Student: How can a binder grip a helical surface where oily leucine, phenylalanine and methionine side chains lie among charges of both signs? That is the problem this site on Archaeoglobus fulgidus protein AF_1724 poses for a nanobody.

Target: MEEKFRNCILGLAVGDALGMPVEGLSIENIRQLYGEVRDFLPSPYGDLNAGEWTDDTEQMVVLAESILETVYFDPENFAERLKRWFLETNSRRIGPSSTKAISNLMRGVHWTRAGVFSDTCGAAMRVAPIGLVYHFSLNLVERYAEISARVTHTGTAAIGGAVAVAVAIACNVLDFSDEEMLEEVLRRVEAYDNLLAEKIRYANEISDRDVEYAVEKLGNSISSLDVVPMAFYSYFAGKDFEESLIKAVNAGGDADSIAAICGAIKGAKGFAIPERWLEGLKDREFLEELATKLYELHMRIVKLT

Starting nanobody: QVQLVESGGGLVQAGGSLRLSCAASGSIFEIDAMGWYRQAPGKQRELVAAITSGGDTYYGDFVKGRFTISRGNAKNTVYLQMNSLSVEDTAVYYCTARYTEGDRYYDYWGQGTQVTVSS

Here is the predicted structure of the unmutated complex.
């Protein structure tokens, strides 16, 4: 169980760092520039070194530290920590919906009203700690994922995307088969956004097709309607962690978020992360310690219930 | 364009106090937060204090209750009261302002003011 927590957190950061250099590129651009991205690259803009991750991993850490403090998810605490993070972060890759929502929080708007009507994937990309800590109750995982999304996003696909990712992680920690996990995800997501649920289902149906076909059918924009189904496609299409992450990164578009989400779900299943990626990852020991703290919190909560 | 004008730096003995001030001019935008960062030689820049337009205050962990950020009566003016200063507080202190327009955010920085704490 602890290894699944570790590989989920590290897998998210690895995916973020792998996708970071090719964010915004088409499949054709990636092919022309790199052929196929298989390893960490420095940012072409000079803002990040190879193996460094972005706001995806940073916001996941913010959520993790919030629940480590409060034990149960507290949206007021999470909102306070997001404001502090926004002030302190050196990241210049903060998503547009997160930027506007956190600005609303800083201007004194209560967290119940600060969220923006948007379907961008910022809520889904950070949600992994909820799926890990609360996996003993899929209903609690769903509820906390929804509330955590509403702090910044009120779009139905954004909320449904956060639920999908958190539930998938929880099911994988519980050793569900891929079929059982998908059934739980779809049943819950369709209550939030039917189109998202249908695209996640289709992502599984086309898992035998290549990445170019998947991007044509599912999309690769920053929308949860694109990112979340593409992450599920990549999860189903790869036989191991490495193959899934290479497919996710080479999808292009919002590649860092597609790969971060795929890496989290694949890691939560217990797939081994290639050592070469762990050796190159920024702040690996910090992320390992974070995962251990989340596991210890989970064990403490289960002991009390 | 937002311009930040800092004042109040200087030399002070350990245990002493200083008060920094910063005013933003040319701003018709709602500023999300104002505050100070500091940078000592060979060290990374770090948050000292910030105050949001909603009134929330944030402090770097090293502050440990010694500093207080406050908003002036004049719009877009902030003060940093620094008490119980030690040699480790020696740095250039930069006033900062962040505002958001739509889905973009912008940071403005002052020229910095030197604070030197002698033993």
């Amino acid at each position: 169980m602890e290894e699944k927590f570790r590989n989920c957190i590290l897998g998210l950061a690895v995916g973020d760092a792998l996708g970071m250099p090719v964010e915004g590129l088409s499949i054709e651009n990636i092919r022309q520039l790199y052929g196929e991205v298989r390893d960490f690259l420095p940012s072409p803009y000079g803002d990040l070194n190879a193996g460094e991750w972005t706001d995806d991993t940073e916001q996941m850490v913010v959520l993790a530290e919030s629940i480590l403090e409060t034990v149960y998810f507290d949206p007021e605490n999470f909102a306070e920590r997001l404001k502090r993070w926004f002030l302190e972060t050196n990241s210049r890759r903060i998503g547009p919906s997160s930027t506007k929502a956190i600005s609303n929080l800083m201007r004194g708007v209560h967290w119940t009203r600060a969220g923006v009507f948007s379907d961008t994937c910022g809520a889904a990309m950070r949600v992994a700690p909820i799926g890990l800590v609360y996996h003993f109750s899929l209903n609690l995982v769903e509820r906390y994922a929804e509330i955590s999304a509403r702090v910044t996003h009120t779009g139905t696909a954004a909320i449904g995307g956060a639920v999908a990712v958190a539930v998938a992680i929880a099911c994988n920690v519980l050793d569900f088969s891929d079929e059982e996990m998908l059934e739980e995800v779809l049943r819950r997501v369709e209550a939030y956004d039917n189109l998202l649920a249908e695209k996640i289902r289709y992502a599984n149906e086309i898992s035998d097709r290549d990445v170019e076909y998947a991007v044509e059918k599912l999309g690769n924009s920053i929308s949860s309607l694109d990112v979340v189904p593409m992450a599920f496609y990549s999860y189903f299409a790869g036989k191991d962690f490495e193959e899934s992450l290479i497919k996710a990164v080479n999808a292009g578009g919002d590649a860092d978020s597609i790969a971060a989400i795929c890496g989290a779900i694949k890691g939560a299943k217990g797939f081994a992360i290639p050592e070469r990626w762990l050796e190159g990852l920024k702040d690996r020991e910090f992320l390992e310690e974070l995962a251990t703290k989340l596991y210890e919190l989970h064990m403490r909560i289960v002991k009390l219930t | 364009q937002v311009q930040l004008v800092e004042s109040g730096g200087g030399l002070v003995q350990a245990g002493g106090s200083l008060r920094l001030s910063c005013a933003a001019s040319g701003s018709i935008f709602e500023i999300d937060a104002m505050g100070w960062y500091r940078q000592a030689p060979g060290k990374q820049r770090e948050l000292v204090a910030a105050i949001t337009s909603g009134g929330d205050t944030y402090y770097g962990d090293f502050v440990k209750g010694r500093f207080t950020i406050s908003r002036g009566n004049a719009k877009n003016t902030v003060y940093l009261q620094m008490n119980s200063l030690s040699v480790e507080d020696t740095a250039v202190y930069y006033c900062t302002a962040r505002y958001t327009e739509g889905d973009r955010y912008y940071d403005y920085w002052g020229q910095g003011t030197q604070v030197t704490v002698s033993s």

Tutor: Covering oily groups displaces water, so polar groups buried alongside them need new partners. All structures and binding outcomes here are computed, not measured. Numbering runs sequentially along each chain, without an antibody scheme, and substitutions are always in the binder.

Student: Does p.Asp103Thr improve affinity?

Tutor: No, predicted affinity is about steady. Either side chain at this CDR3 position rests against target Pro96, which suggests the charge is dispensable. The starting nanobody remains the working design.

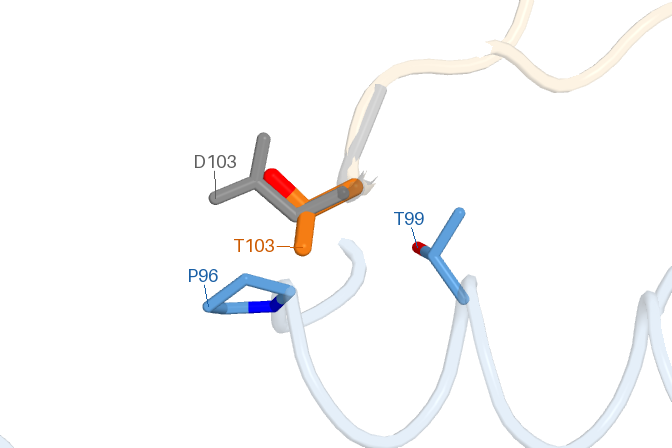
The p.Asp103Thr site with target Pro96 and Thr99, showing the old side chain in gray, the new in orange and target residues in blue. Here and below, any dashes link polar atoms that lie close in one sampled model; the text counts only contacts that most of the models share.

Student: Does p.Gly54Trp + p.Tyr58Trp + p.Asp103Leu reduce the binder's hold?

Tutor: Yes, the predicted hold is greatly reduced, so the working design stands. In CDR2, Gly54 originally shares a backbone hydrogen bond with target Met106, while Tyr58 hydrogen-bonds to target Glu80 and lies against Lys83, Arg84 and Leu87. Two tryptophans may be too bulky here, but the new design cannot be placed reliably, so its contacts offer no explanation.

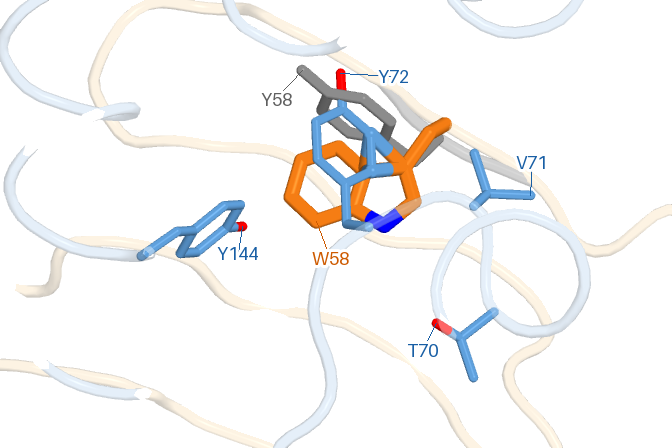
The p.Tyr58Trp site, with the old binder overlaid on the new pose, beside target Thr70, Val71, Tyr72 and Tyr144.

Student: Is p.Ser53Glu + p.Thr96Ala + p.Arg98Lys likely to make the binder stickier?

Tutor: Yes, it is predicted to be far stickier, and becomes the working design. Binder Ser53 only grazes the target, whereas Glu53 makes a backbone hydrogen bond with target Met106 and leans on Arg107. In CDR3, Lys98 trades arginine's contacts with target Phe86 for Leu87 and, though still positive, avoids the close approach to target Arg92. Binder position 96 has no lasting contact either way. Better CDR2 contact and less repulsion could both contribute.

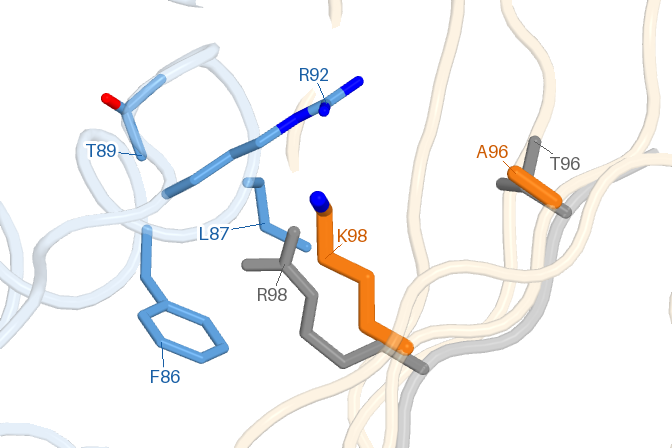
The p.Arg98Lys + p.Thr96Ala sites with target Phe86, Leu87, Thr89 and Arg92.

Student: Is p.Gly54Ile + p.Tyr58Asp + p.Lys98Tyr harmful or helpful?

Tutor: Very harmful in the prediction, so it is dropped. Binder Ile54 touches target Arg107 and Gly108, but binder positions 52, 53 and 54 all lose their hydrogen bonds to the target's Met106 backbone. Of tyrosine's partners, binder Asp58 keeps only target Arg84, and it sits near the negative Glu88. Binder Tyr98 still meets target Leu87, so CDR2 seems the likelier trouble.

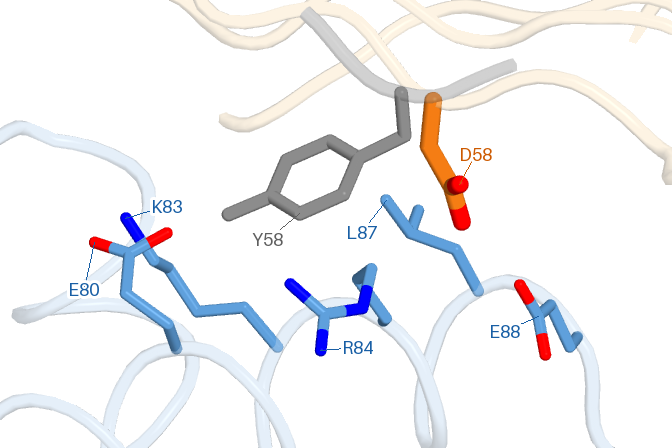
The p.Tyr58Asp site with target Glu80, Lys83, Arg84, Leu87 and Glu88.

Student: Does affinity improve with p.Gly54Lys + p.Asp103Leu + p.Tyr105Ser?

Tutor: No, computed affinity drops, and the working design stays. Binder Tyr105 covers target Phe86, Ile94 and Thr99 and hydrogen-bonds to the Ser91 backbone; little serine scarcely reaches that patch. Binder Lys54 and Leu103 add contacts with target Gly108 and Lys100 respectively, while binder Glu53 loses its backbone bond. Losing the ring is a plausible cause, though not an isolated one.

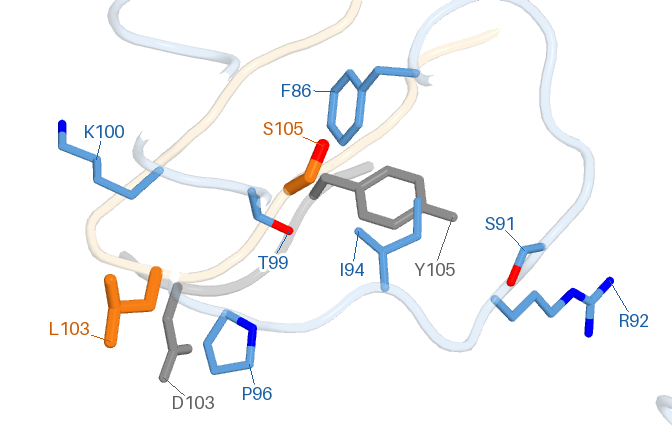
The p.Tyr105Ser + p.Asp103Leu sites with target Phe86, Ser91, Arg92, Ile94, Pro96, Thr99 and Lys100.

Student: Does p.Glu53Ser + p.Asp103Tyr + p.Tyr106Thr loosen the hold?

Tutor: No, the modelled hold becomes slightly firmer, making this the working design. Binder Tyr103 keeps target Pro96 and adds Lys100, whose long hydrocarbon stem may suit a ring. The restored binder Ser53 gives up target Arg107 but still bonds to the Met106 backbone, so glutamate seems unnecessary. Neither residue at binder position 106 makes lasting contact.

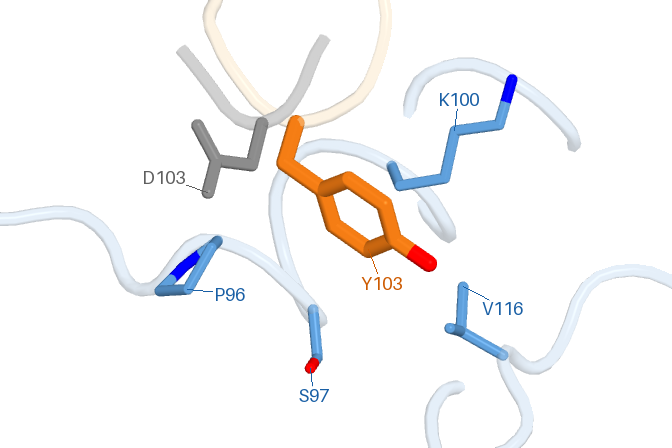
The p.Asp103Tyr site with target Pro96, Ser97, Lys100 and Val116.

Student: Is p.Lys98Met + p.Asp107Glu likely to make it stickier?

Tutor: No, predicted binding is about unchanged, and neither is kept. Binder Glu107 forms a salt bridge with target Arg92 that aspartate lacks. However, binder Met98 retains only Leu87 of lysine's current target partners, Phe86 and Leu87, and binder Tyr105 loses target Ser91 and Ile94. Gains and losses may cancel.

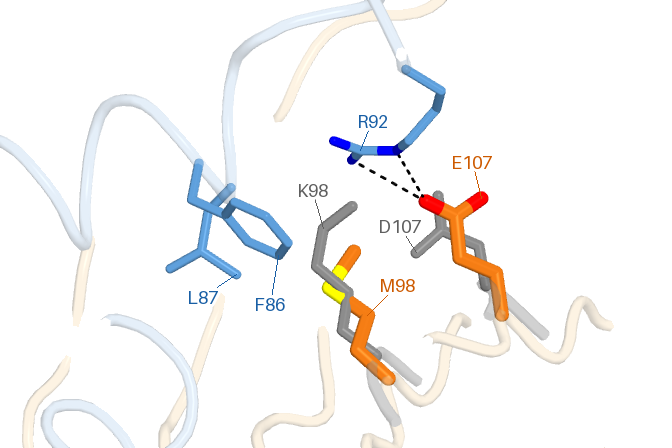
The p.Lys98Met + p.Asp107Glu sites with target Phe86, Leu87 and Arg92.

Student: Is p.Phe29Ser + p.Leu47Phe harmful or helpful?

Tutor: Neither, the prediction suggests, so the working design stands. Position 29 in CDR1 makes no stable contact before or after. Framework Phe47 reaches target Leu87 as well as leucine's partner Glu88, without evident benefit.

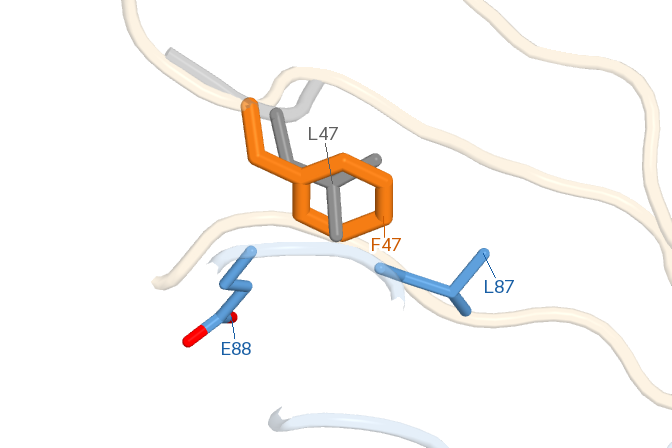
The p.Leu47Phe site with target Leu87 and Glu88.

Student: Does p.Thr52Tyr raise affinity?

Tutor: No, predicted affinity drops, so threonine stays. The ring in CDR2 reaches target Lys83 and Leu87 besides Met106, but forfeits threonine's hydrogen bond to the Met106 backbone. Binder Tyr58 also loses its bond to target Glu80. Although other bonds appear, a small hydroxyl-bearing residue seems to fit better.

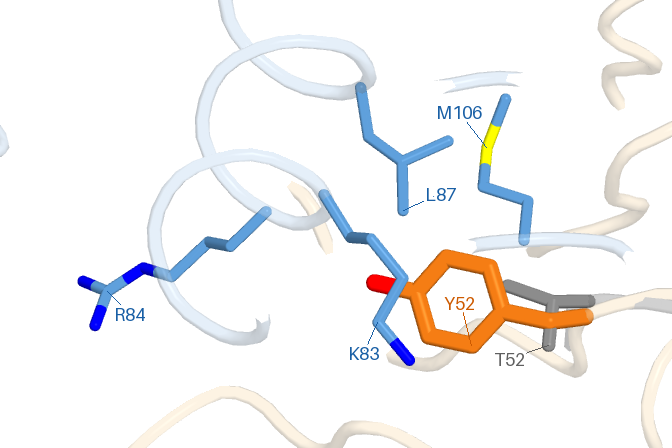
The p.Thr52Tyr site with target Lys83, Arg84, Leu87 and Met106.

Student: Does p.Gly35Ala + p.Leu47Phe + p.Ser86Lys weaken the hold?

Tutor: No, the computed hold is essentially unaffected, and none carries forward. Binder positions 35 and 86 have no steady partners in either form. Binder Phe47 again adds target Leu87, perhaps offset by binder Tyr58 and Tyr59 losing target Arg84.

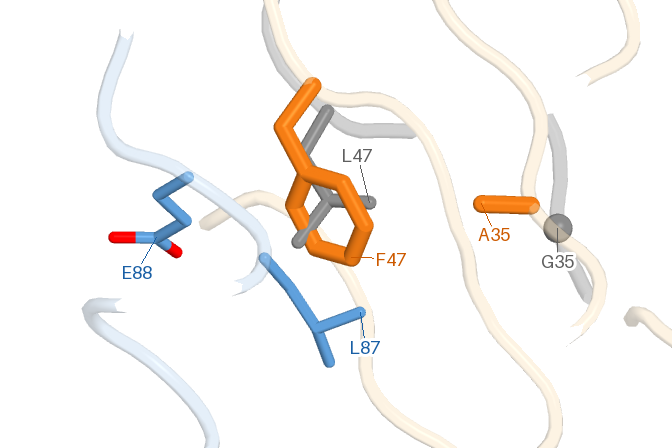
The p.Leu47Phe + p.Gly35Ala sites with target Leu87 and Glu88.

Student: Should p.Ser86Lys + p.Asp107Glu make the binder stickier?

Tutor: No, it is expected to bind about the same, and the working design remains. Neither the framework position nor the CDR3 one engages the target steadily, before or after. Binder Glu107 makes no salt bridge this time, so that pairing looks unreliable.

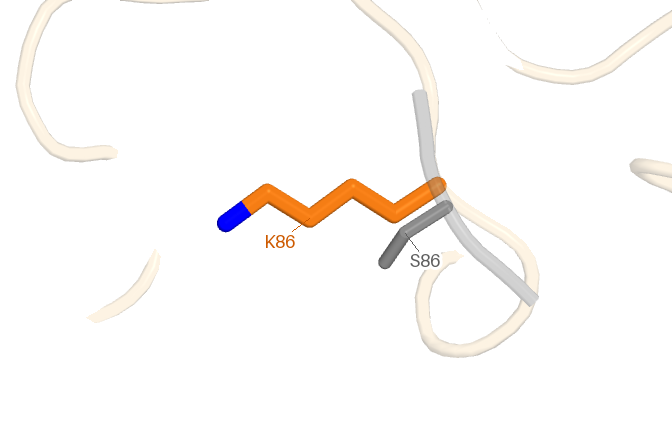
The p.Ser86Lys site, with no target residue near enough to draw.

Student: Does p.Glu30Asp + p.Ile31Ser + p.Lys98Phe + p.Asp107Glu harm or help?

Tutor: It helps slightly in the prediction, and becomes the working design. In CDR1, Asp30 preserves a backbone hydrogen bond to target Arg107, which Ser31 now brushes. Binder Phe98 keeps target Leu87 but loses Phe86, and binder Glu107 has no steady partner. Binder Thr100 and Tyr105 each lose a hydrogen bond, so the contacts do not explain the gain.

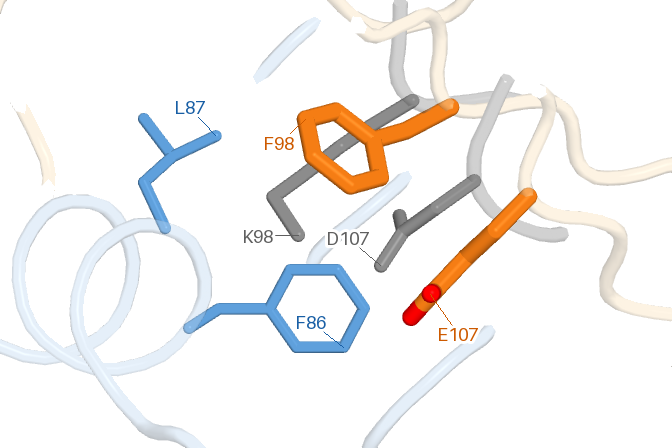
The p.Lys98Phe + p.Asp107Glu sites with target Phe86 and Leu87.

Student: Does p.Ser31Gln improve affinity?

Tutor: No, modelled affinity is about steady, so serine stays. Both side chains merely skim target Arg107, which exchanges a hydrogen bond with the binder's Asp30 backbone for one with its Thr100 backbone, perhaps an even trade.

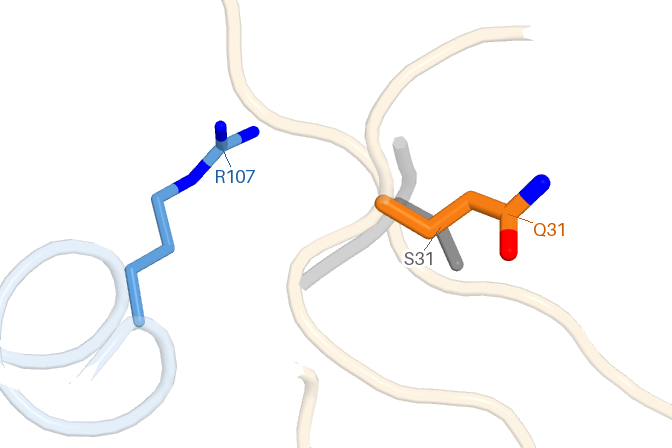
The p.Ser31Gln site with target Arg107.

Student: Does p.Asp30Glu + p.Tyr58Asp reduce the hold?

Tutor: Yes, the predicted hold is reduced, and the pair is dropped. Binder position 30 keeps its backbone bond to target Arg107. Binder Asp58 loses tyrosine's hydrogen bonds to target Glu80 and Lys83 and its contact with Leu87, and again approaches Glu88. The salt bridge from binder Asp61 to target Arg84 also disappears. Lost packing and repulsion at position 58 are the probable causes.

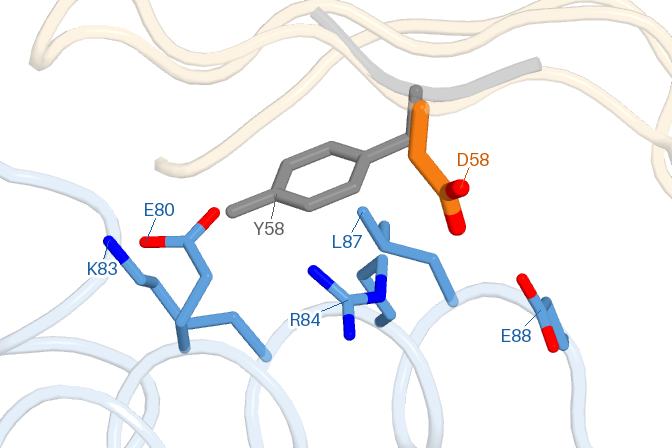
The p.Tyr58Asp site with target Glu80, Lys83, Arg84, Leu87 and Glu88.

Student: Which design is best overall?

Tutor: The working design, which is predicted to bind far better than the start, with a confidently modelled interface. It carries p.Glu30Asp + p.Ile31Ser + p.Thr96Ala + p.Arg98Phe + p.Asp103Tyr + p.Tyr106Thr + p.Asp107Glu.

Its sequence: QVQLVESGGGLVQAGGSLRLSCAASGSIFDSDAMGWYRQAPGKQRELVAAITSGGDTYYGDFVKGRFTISRGNAKNTVYLQMNSLSVEDTAVYYCAAFYTEGYRYTEYWGQGTQVTVSS

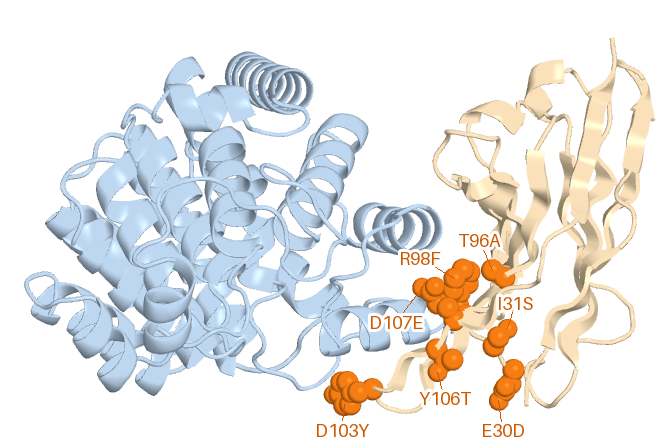
The whole final complex, target pale blue and binder pale orange, with side chains that differ from the start as orange spheres.

Student: What does this target want from a binder?

Tutor: The predictions favor small CDR2 residues, Thr52 and Gly54, bonding to the target's Met106 backbone, and binder Tyr58 spanning target Glu80, Lys83, Arg84 and Leu87. Acidic binder residues Asp32, Asp56 and Asp61 pair with target Arg107, Lys83 and Arg84 respectively, though no substitution tests them. In CDR3, the favored arrangement has Tyr105 on target Phe86 and Thr99, Tyr103 on target Pro96 and Lys100, and phenylalanine or lysine at 98 on target Leu87, clear of Arg92.

The predictions argue against tyrosine at binder position 52. They also discourage bulk at 54, aspartate or tryptophan at 58 and serine at 105, although those warnings rest on combined substitutions.